Researcher: The target is the IDEAL domain-containing protein from Campylobacterota.

Target sequence: MDASSKSYIETVSKHCYSQLTYYQFNTSTLKVSEQYRAGRLSALKYVSELTFKYLQEEKRLREEFRQKLIEQMKLHTALQDGEYKNGLYDGLNEMLNVKA

Starting minibinder: NRKELKKELRVLKAKLYLLLIRLAALLDALGQVMNAAEIAAKTGDPEAIKPVEGFDAKGYTKHLKETGKEIPKTIKEIIEVKKKLNN

A model of the two together, with the target as the first chain:
């Protein structure tokens, strides 16, 4: 894995865990519904597992990682519109937009 | 065999890195709560105390303790794999 791809995955991991701790441990101050929080946490847990997988690999993986996140959004298109889907999509999109 | 041991070592190193990132995020979250408490004490603003009141201290403490146990355990596993690779 070249240094740029490893640095990108590491930066995503840092943002992901920061957001995980925020949504996991701050329930009454978030001003969001429980369903939105659940959607956010679902996205972030997926991203945390994905970063673990890609940190084990010695390949150039930035585009593959990003495509996995886009794939998750496509897979969840059929979800009922609502706060859970909003949280899920916001979580995935925020991780996609991480600048490294 | 050596190939399997080298793979196990890569997995353990990735695990340790992520545990350290998780610890850093946990410590940062605590610092933010402590900062909110300081602001609330200085200003008396009822909005400033809300991050403190909404913080899940029990769940946080449990997660922090689990992270603190997993880090030395993972380091020990790395050392053991490295010993096997040197034999």
């Amino acid at each position: 894995m070249d240094a740029s791809s490893k640095s990108y995955i590491e930066t995503v991991s840092k943002h992901c865990y920061s957001q995980l701790t925020y949504y996991q441990f701050n329930t009454s101050t978030l001003k969001v519904s429980e369903q939105y929080r659940a959607g956010r946490l679902s996205a972030l847990k997926y991203v945390s597992e994905l970063t673990f997988k890609y940190l084990q690999e010695e390949k150039r993986l930035r585009e593959e990682f990003r495509q996995k996140l886009i794939e998750q959004m496509k897979l969840h298109t059929a979800l009922q519109d609502g706060e859970y889907k909003n949280g899920l999509y916001d979580g995935l999109n925020e991780m996609l937009n991480v600048k490294a | 065999n050596r190939k399997e041991l080298k793979k196990e070592l890569r997995v353990l190193k990735a695990k340790l890195y992520l545990l350290l990132i998780r610890l850093a995020a946990l410590l940062d979250a605590l610092g933010q709560v402590m900062n909110a408490a300081e602001i609330a004490a200085k200003t008396g603003d009822p909005e400033a105390i809300k991050p403190v009141e909404g913080f899940d201290a029990k769940g946080y403490t449990k997660h922090l303790k689990e992270t603190g146990k997993e880090i030395p355990k993972t380091i020990k596993e790395i050392i053991e794999v490295k010993k096997k690779l040197n034999n």

Modeller: Every structure and effect here is computed rather than measured, with outcomes drawn from comparing predicted interfaces.

Researcher: The first round is G59E+H63Y. What does it do?

Modeller: Both positions lie in the binder's third helix, where H63 rests against target F25 and G59 only grazes it. Predicted binding is reduced. No reliable placement of the binder emerges, so neither replacement can be blamed alone, though larger side chains may crowd F25.

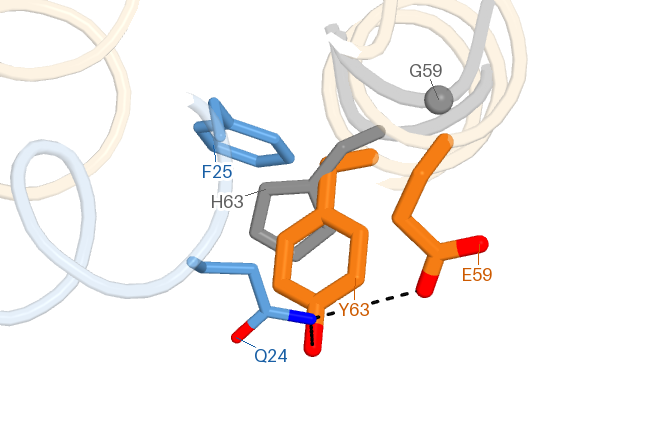
G59E+H63Y near target Q24 and F25, with old side chains gray, new ones orange and target residues blue. In every panel, a dashed line is a polar contact in that particular model; the text goes by what most predictions agree on, which may be fewer bonds.

Researcher: What about A14L, in the first helix?

Modeller: A14 nestles against target F52, L55 and Q56. Leucine is predicted to destabilize the complex. Its contacts are uncertain, but a space that suits alanine's methyl group may be too tight for a branched side chain.

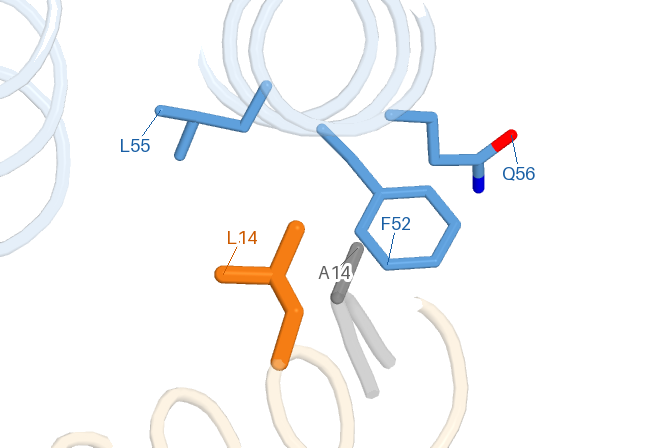
A14L beside target F52, L55 and Q56.

Researcher: How does D56M fare?

Modeller: D56, in a binder loop, lies against target F25, and their backbones share a hydrogen bond. Predicted binding is weaker with methionine, and the binding geometry is unresolved. Methionine has the same backbone groups, so I suspect aspartate helps by shaping the loop.

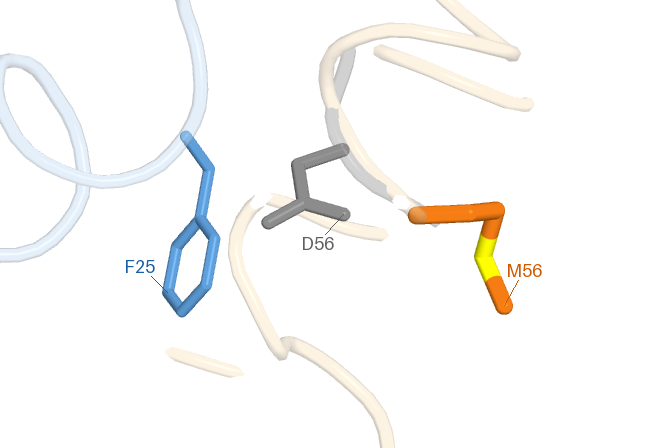
D56M beside target F25.

Researcher: And L18F?

Modeller: L18, in the first helix, meets target F52 and L55. This replacement reduces predicted binding. There is no dependable structure to inspect, but a rigid ring may fit this hydrophobic patch less well than leucine does.

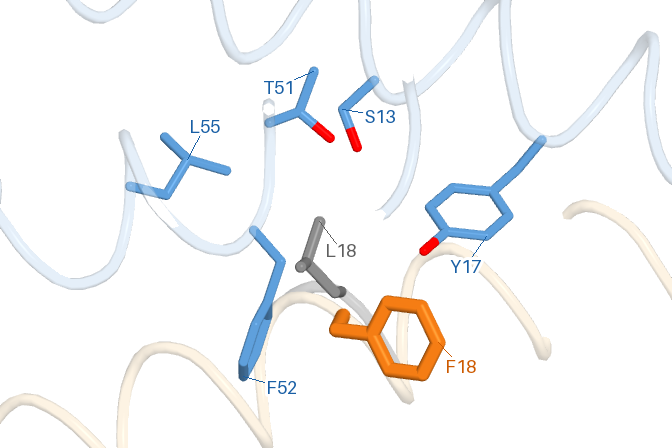
L18F among target Y17, F52 and L55.

Researcher: What happens with D56F?

Modeller: It replaces the loop aspartate whose backbone pairs with target F25. The complex is predicted to be less stable. The new ring cannot be placed with confidence; as with methionine, a hydrophobic side chain may fail to support the loop's shape.

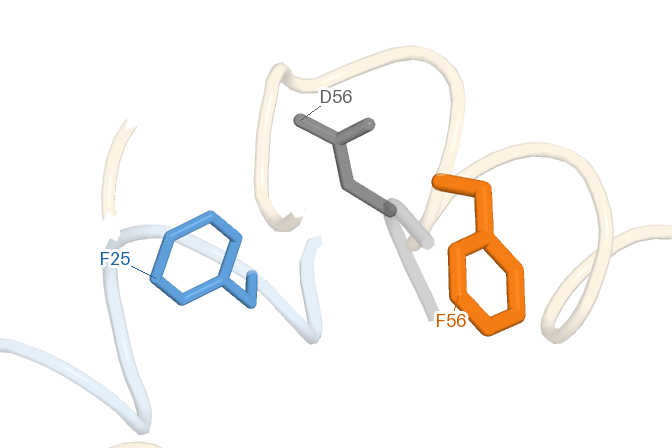
D56F next to target F25.

Researcher: Next is A14L+K15R.

Modeller: A14 touches target F52, L55 and Q56, while its neighbor K15 lies along F52. Together the replacements weaken predicted binding and leave the binder's position uncertain. A14L was unfavorable alone and could account for this; the separate effect of K15R is unknown.

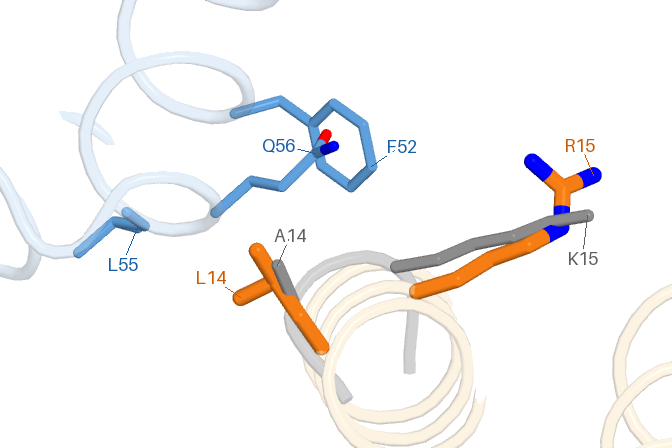
A14L+K15R facing target F52, L55 and Q56.

Researcher: What does A14W do?

Modeller: It replaces the same methyl group beside target F52, L55 and Q56. Predicted binding is reduced, so the starting sequence remains the working design. No trustworthy arrangement emerges, and tryptophan, like leucine, probably needs more room than is available.

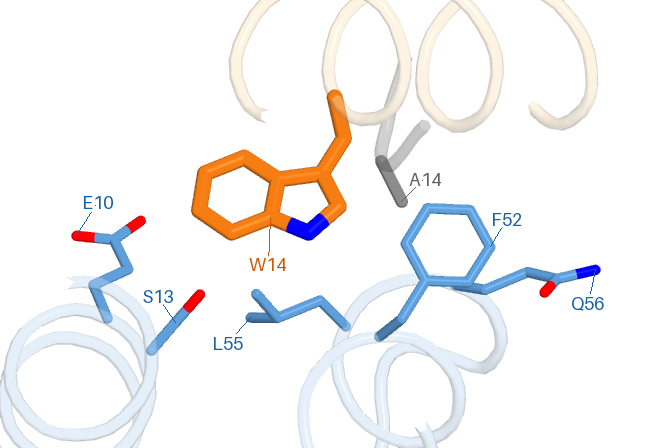
A14W with target E10, S13, F52, L55 and Q56.

Researcher: How about V11T+K50E?

Modeller: V11 in the first helix contacts target Q56, and K50 in the second brushes target T29. Predicted binding is essentially unchanged, and the pair is not kept. Both new residues make much the same contacts as before, plausibly because threonine resembles valine in shape and position 50 is only loosely engaged.

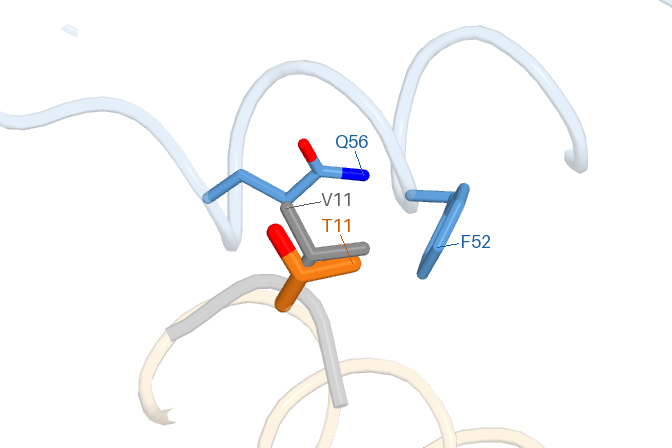
V11T near target F52 and Q56.

Researcher: What comes of A29F?

Modeller: A29, further along the first helix, hardly reaches target T21. Predicted binding is improved, and A29F enters the working design. The ring lies against target T21, Y22, F25 and N26, apparently filling space that alanine left empty. Elsewhere, binder R10 gains a hydrogen bond to the backbone of target Q56, while binder F55 loses contact with target F25.

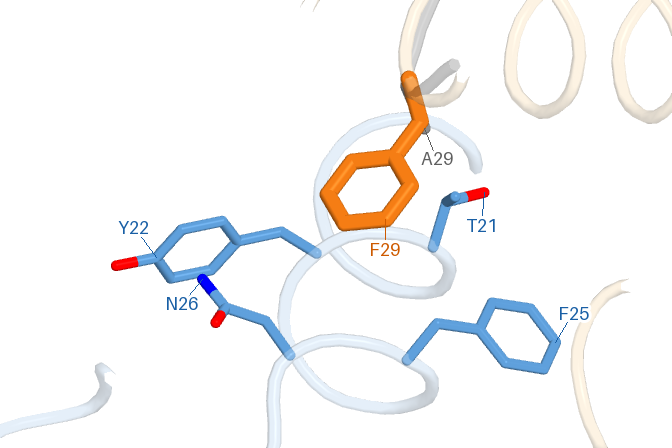
A29F among target T21, Y22, F25 and N26.

Researcher: With that in place, what does K50N do?

Modeller: The lysine has only a glancing contact with target T29. Predicted binding stays about level, so K50 remains. Asparagine finds no lasting partner, which suggests that the lysine's contact contributes little.

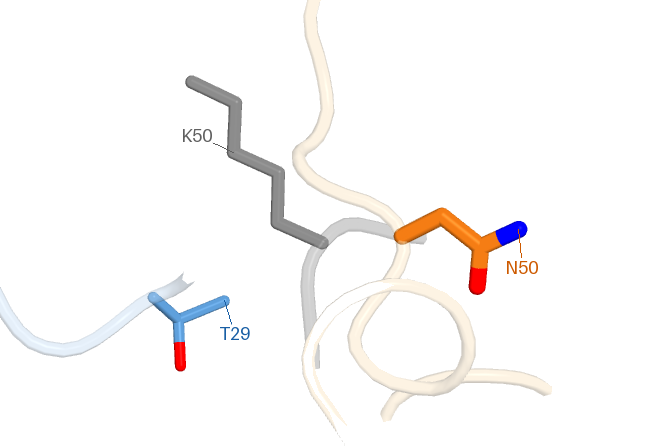
K50N near target T29.

Researcher: And R22Q+K50E?

Modeller: R22, in the first helix, leans on target Y17, while K50 skims target T29. The pair is predicted to stabilize the complex, and both are carried forward. Q22 keeps the Y17 contact, and E50 lightly touches target S28 and T29. These contacts do not explain the gain. Removing positive charge may help near target K31, but neither replacement is isolated.

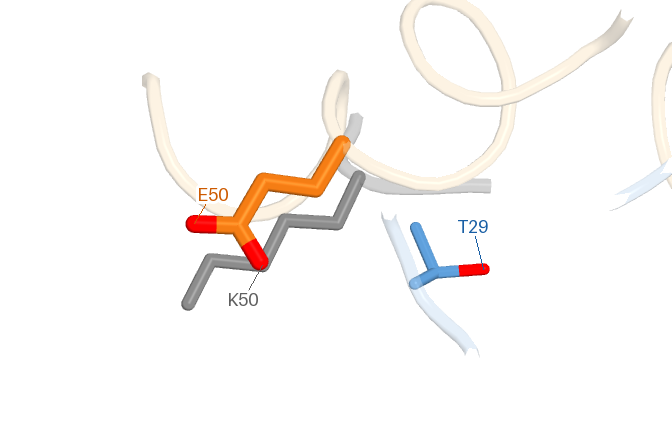
K50E beside target T29.

Researcher: The next round is V11T+P51F.

Modeller: V11 sits against target Q56, and P51, in the second helix, scarcely meets target T29. Predicted binding is stronger, so both join the working design. T11 now hydrogen-bonds to Q56, and F51 rests on target N26. The hydroxyl, the added ring or the removal of a helical proline could each help. V11T appeared earlier in a neutral pair, but that does not settle the credit here.

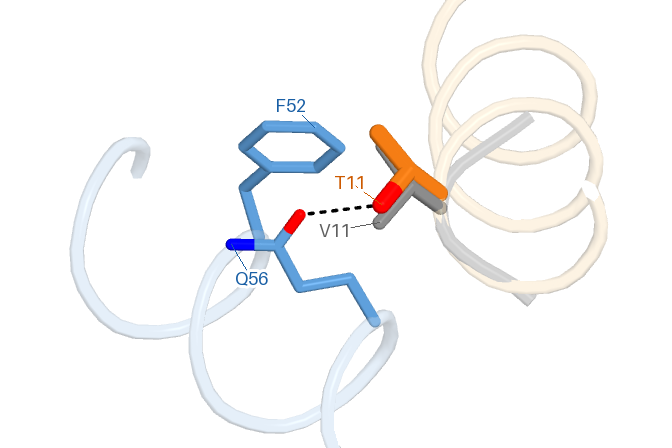
V11T alongside target F52 and Q56.

Researcher: What is the effect of F29R?

Modeller: Binder F29 covers target T21, Y22 and F25. Predicted binding is much weaker with arginine. It still touches T21 and Y22 and adds a hydrogen bond to the backbone of target S18, but loses F25, which binder F55 now contacts again. The new bond probably cannot repay the cost of trading an aromatic ring for a partly buried charge.

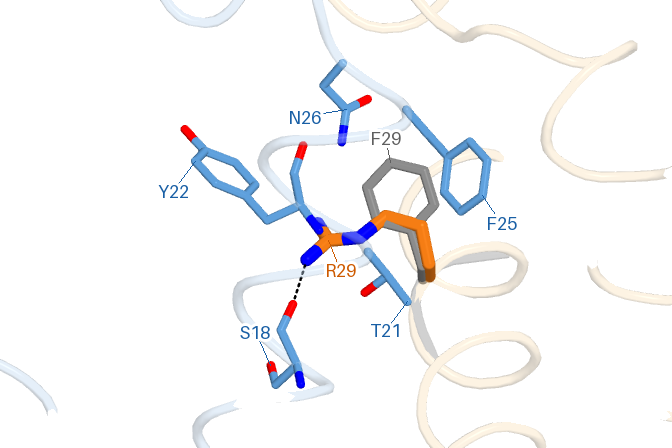
F29R with target S18, T21, Y22 and F25.

Researcher: How does L26W compare with the working design?

Modeller: L26, in the first helix, presses against target F25. Tryptophan is predicted to destabilize the complex severely. It keeps that contact and also touches and hydrogen-bonds to target T21, so the contacts alone do not explain the loss. Its bulk may strain the fit around F25.

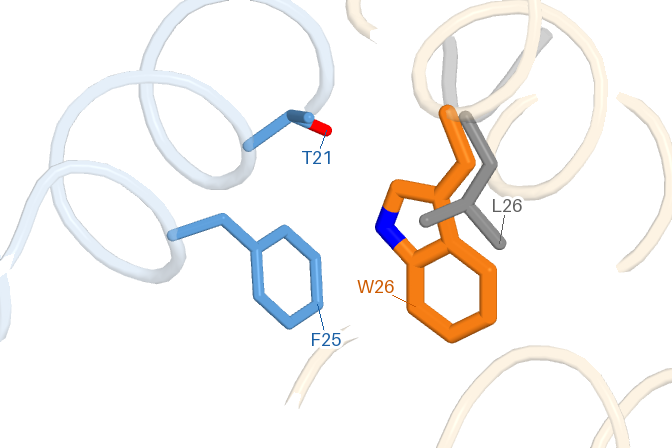
L26W beside target T21 and F25.

Researcher: What about R10M?

Modeller: R10, early in the first helix, lies against target E58, though the salt bridge it had at the start is absent by now. Predicted binding is about unchanged, and R10 stays. Methionine makes no persistent target contact, suggesting that this position carries little of the interface.

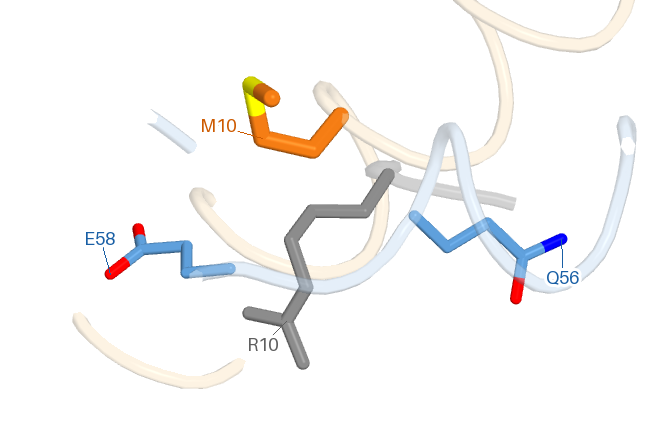
R10M near target Q56 and E58.

Researcher: And A14Y+G54L?

Modeller: A14 faces target F52, L55 and Q56. G54, at the end of the second helix, hydrogen-bonds through its backbone to target T27 and S28. Predicted binding is greatly reduced, with no credible bound arrangement. Tyrosine may overfill the space at 14, and leucine may obstruct the close backbone approach that glycine allows, but their effects cannot be separated.

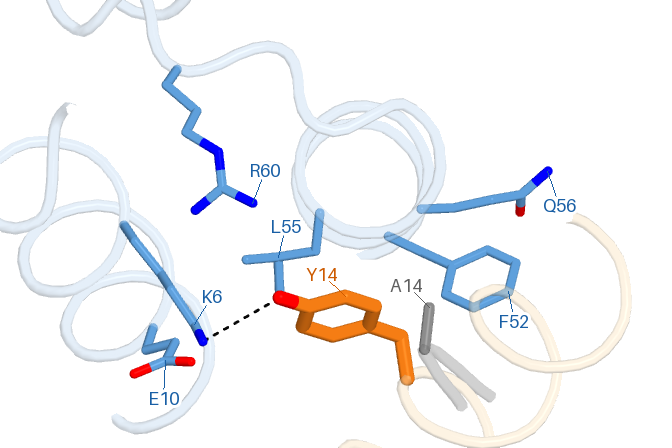
A14Y with target residues including F52, L55 and Q56.

Researcher: What happens with I21W?

Modeller: I21, midway along the first helix, contacts target K14 and Y17. Predicted binding becomes far weaker. Tryptophan retains only K14, and binder T11 loses its hydrogen bond to target Q56. A change that far away suggests the large ring shifts how the helix sits.

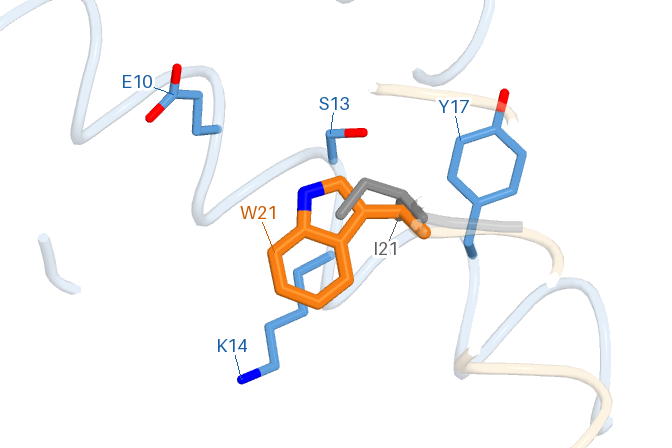
I21W near target E10, S13, K14 and Y17.

Researcher: How does E50D turn out?

Modeller: In the working design, E50 now rests against target T29. Shortening it improves predicted binding, and D50 is kept. Aspartate hydrogen-bonds to target S28 and touches L30, while binder E47 gains a salt bridge with target K31. Since the charge is the same, the likely benefit is geometric: the shorter side chain places its carboxylate where this target loop can use it.

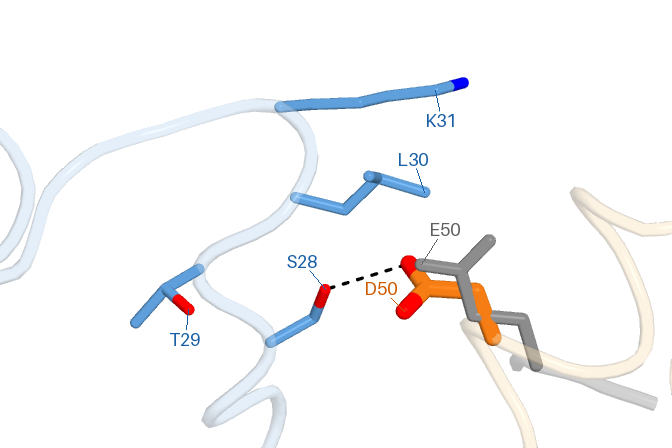
E50D beside target S28, T29, L30 and K31.

Researcher: What does E47D+D56L do?

Modeller: E47, in the second helix, forms that salt bridge with target K31, and D56 holds its backbone bond and contact with target F25. Predicted binding is reduced, so neither replacement is kept. The salt bridge and backbone bond both survive, L56 touches target F25 and T27, and the backbone of binder F51 gains a hydrogen bond to target N26. Nothing in these contacts explains the decline. It fits the earlier hydrophobic replacements at 56, although E47D may contribute.

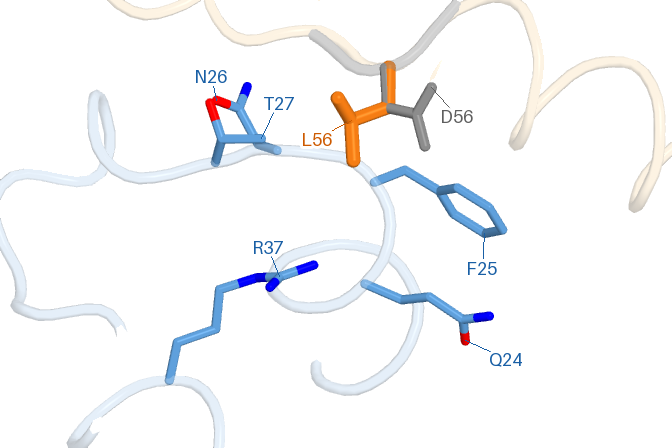
D56L with target F25, N26 and T27.

Researcher: Which design comes out best overall?

Modeller: The one carrying V11T+R22Q+A29F+K50D+P51F. Its predicted binding is far stronger than the starting design's, and its interface is modelled with confidence.

Its sequence is: NRKELKKELRTLKAKLYLLLIQLAALLDFLGQVMNAAEIAAKTGDPEAIDFVEGFDAKGYTKHLKETGKEIPKTIKEIIEVKKKLNN

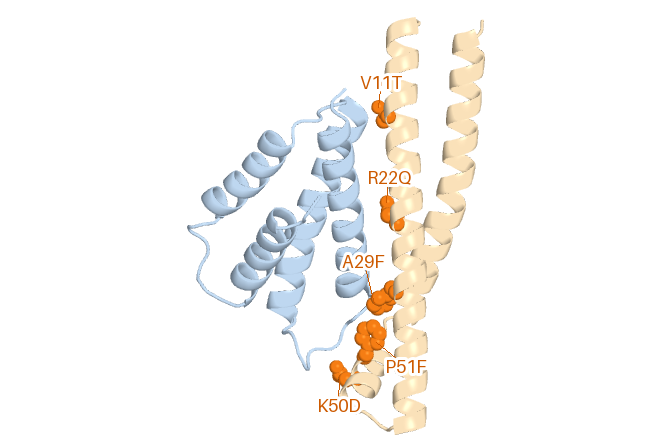
The whole final complex, with the target pale blue, the binder pale orange and side chains that differ from the start as orange spheres.

Researcher: So what does this target want from a binder?

Modeller: The predictions favor a closely fitted first helix: a small alanine at 14 against target F52, L55 and Q56, and medium aliphatic side chains at 18, 21 and 26. Position 29 has room for phenylalanine, which joins binder L26, Y60 and H63 around target F25.

Along the target loop from N26 to K31, they favor a short acidic D50 reaching target S28, with binder E47 paired to K31. Binder G54 and D56 supply backbone hydrogen bonds to target T27 and F25. Binder T11, Q22 and F51 belong to the best design, though each arrived in a pair, and position 10 appears tolerant.

They disfavor larger side chains at 14, the aromatic replacements tried at 18, 21 and 26, arginine at 29 and hydrophobic residues at 56. Extra contacts alone are no guarantee of stronger predicted binding; the side chain's size and polarity also need to suit the site.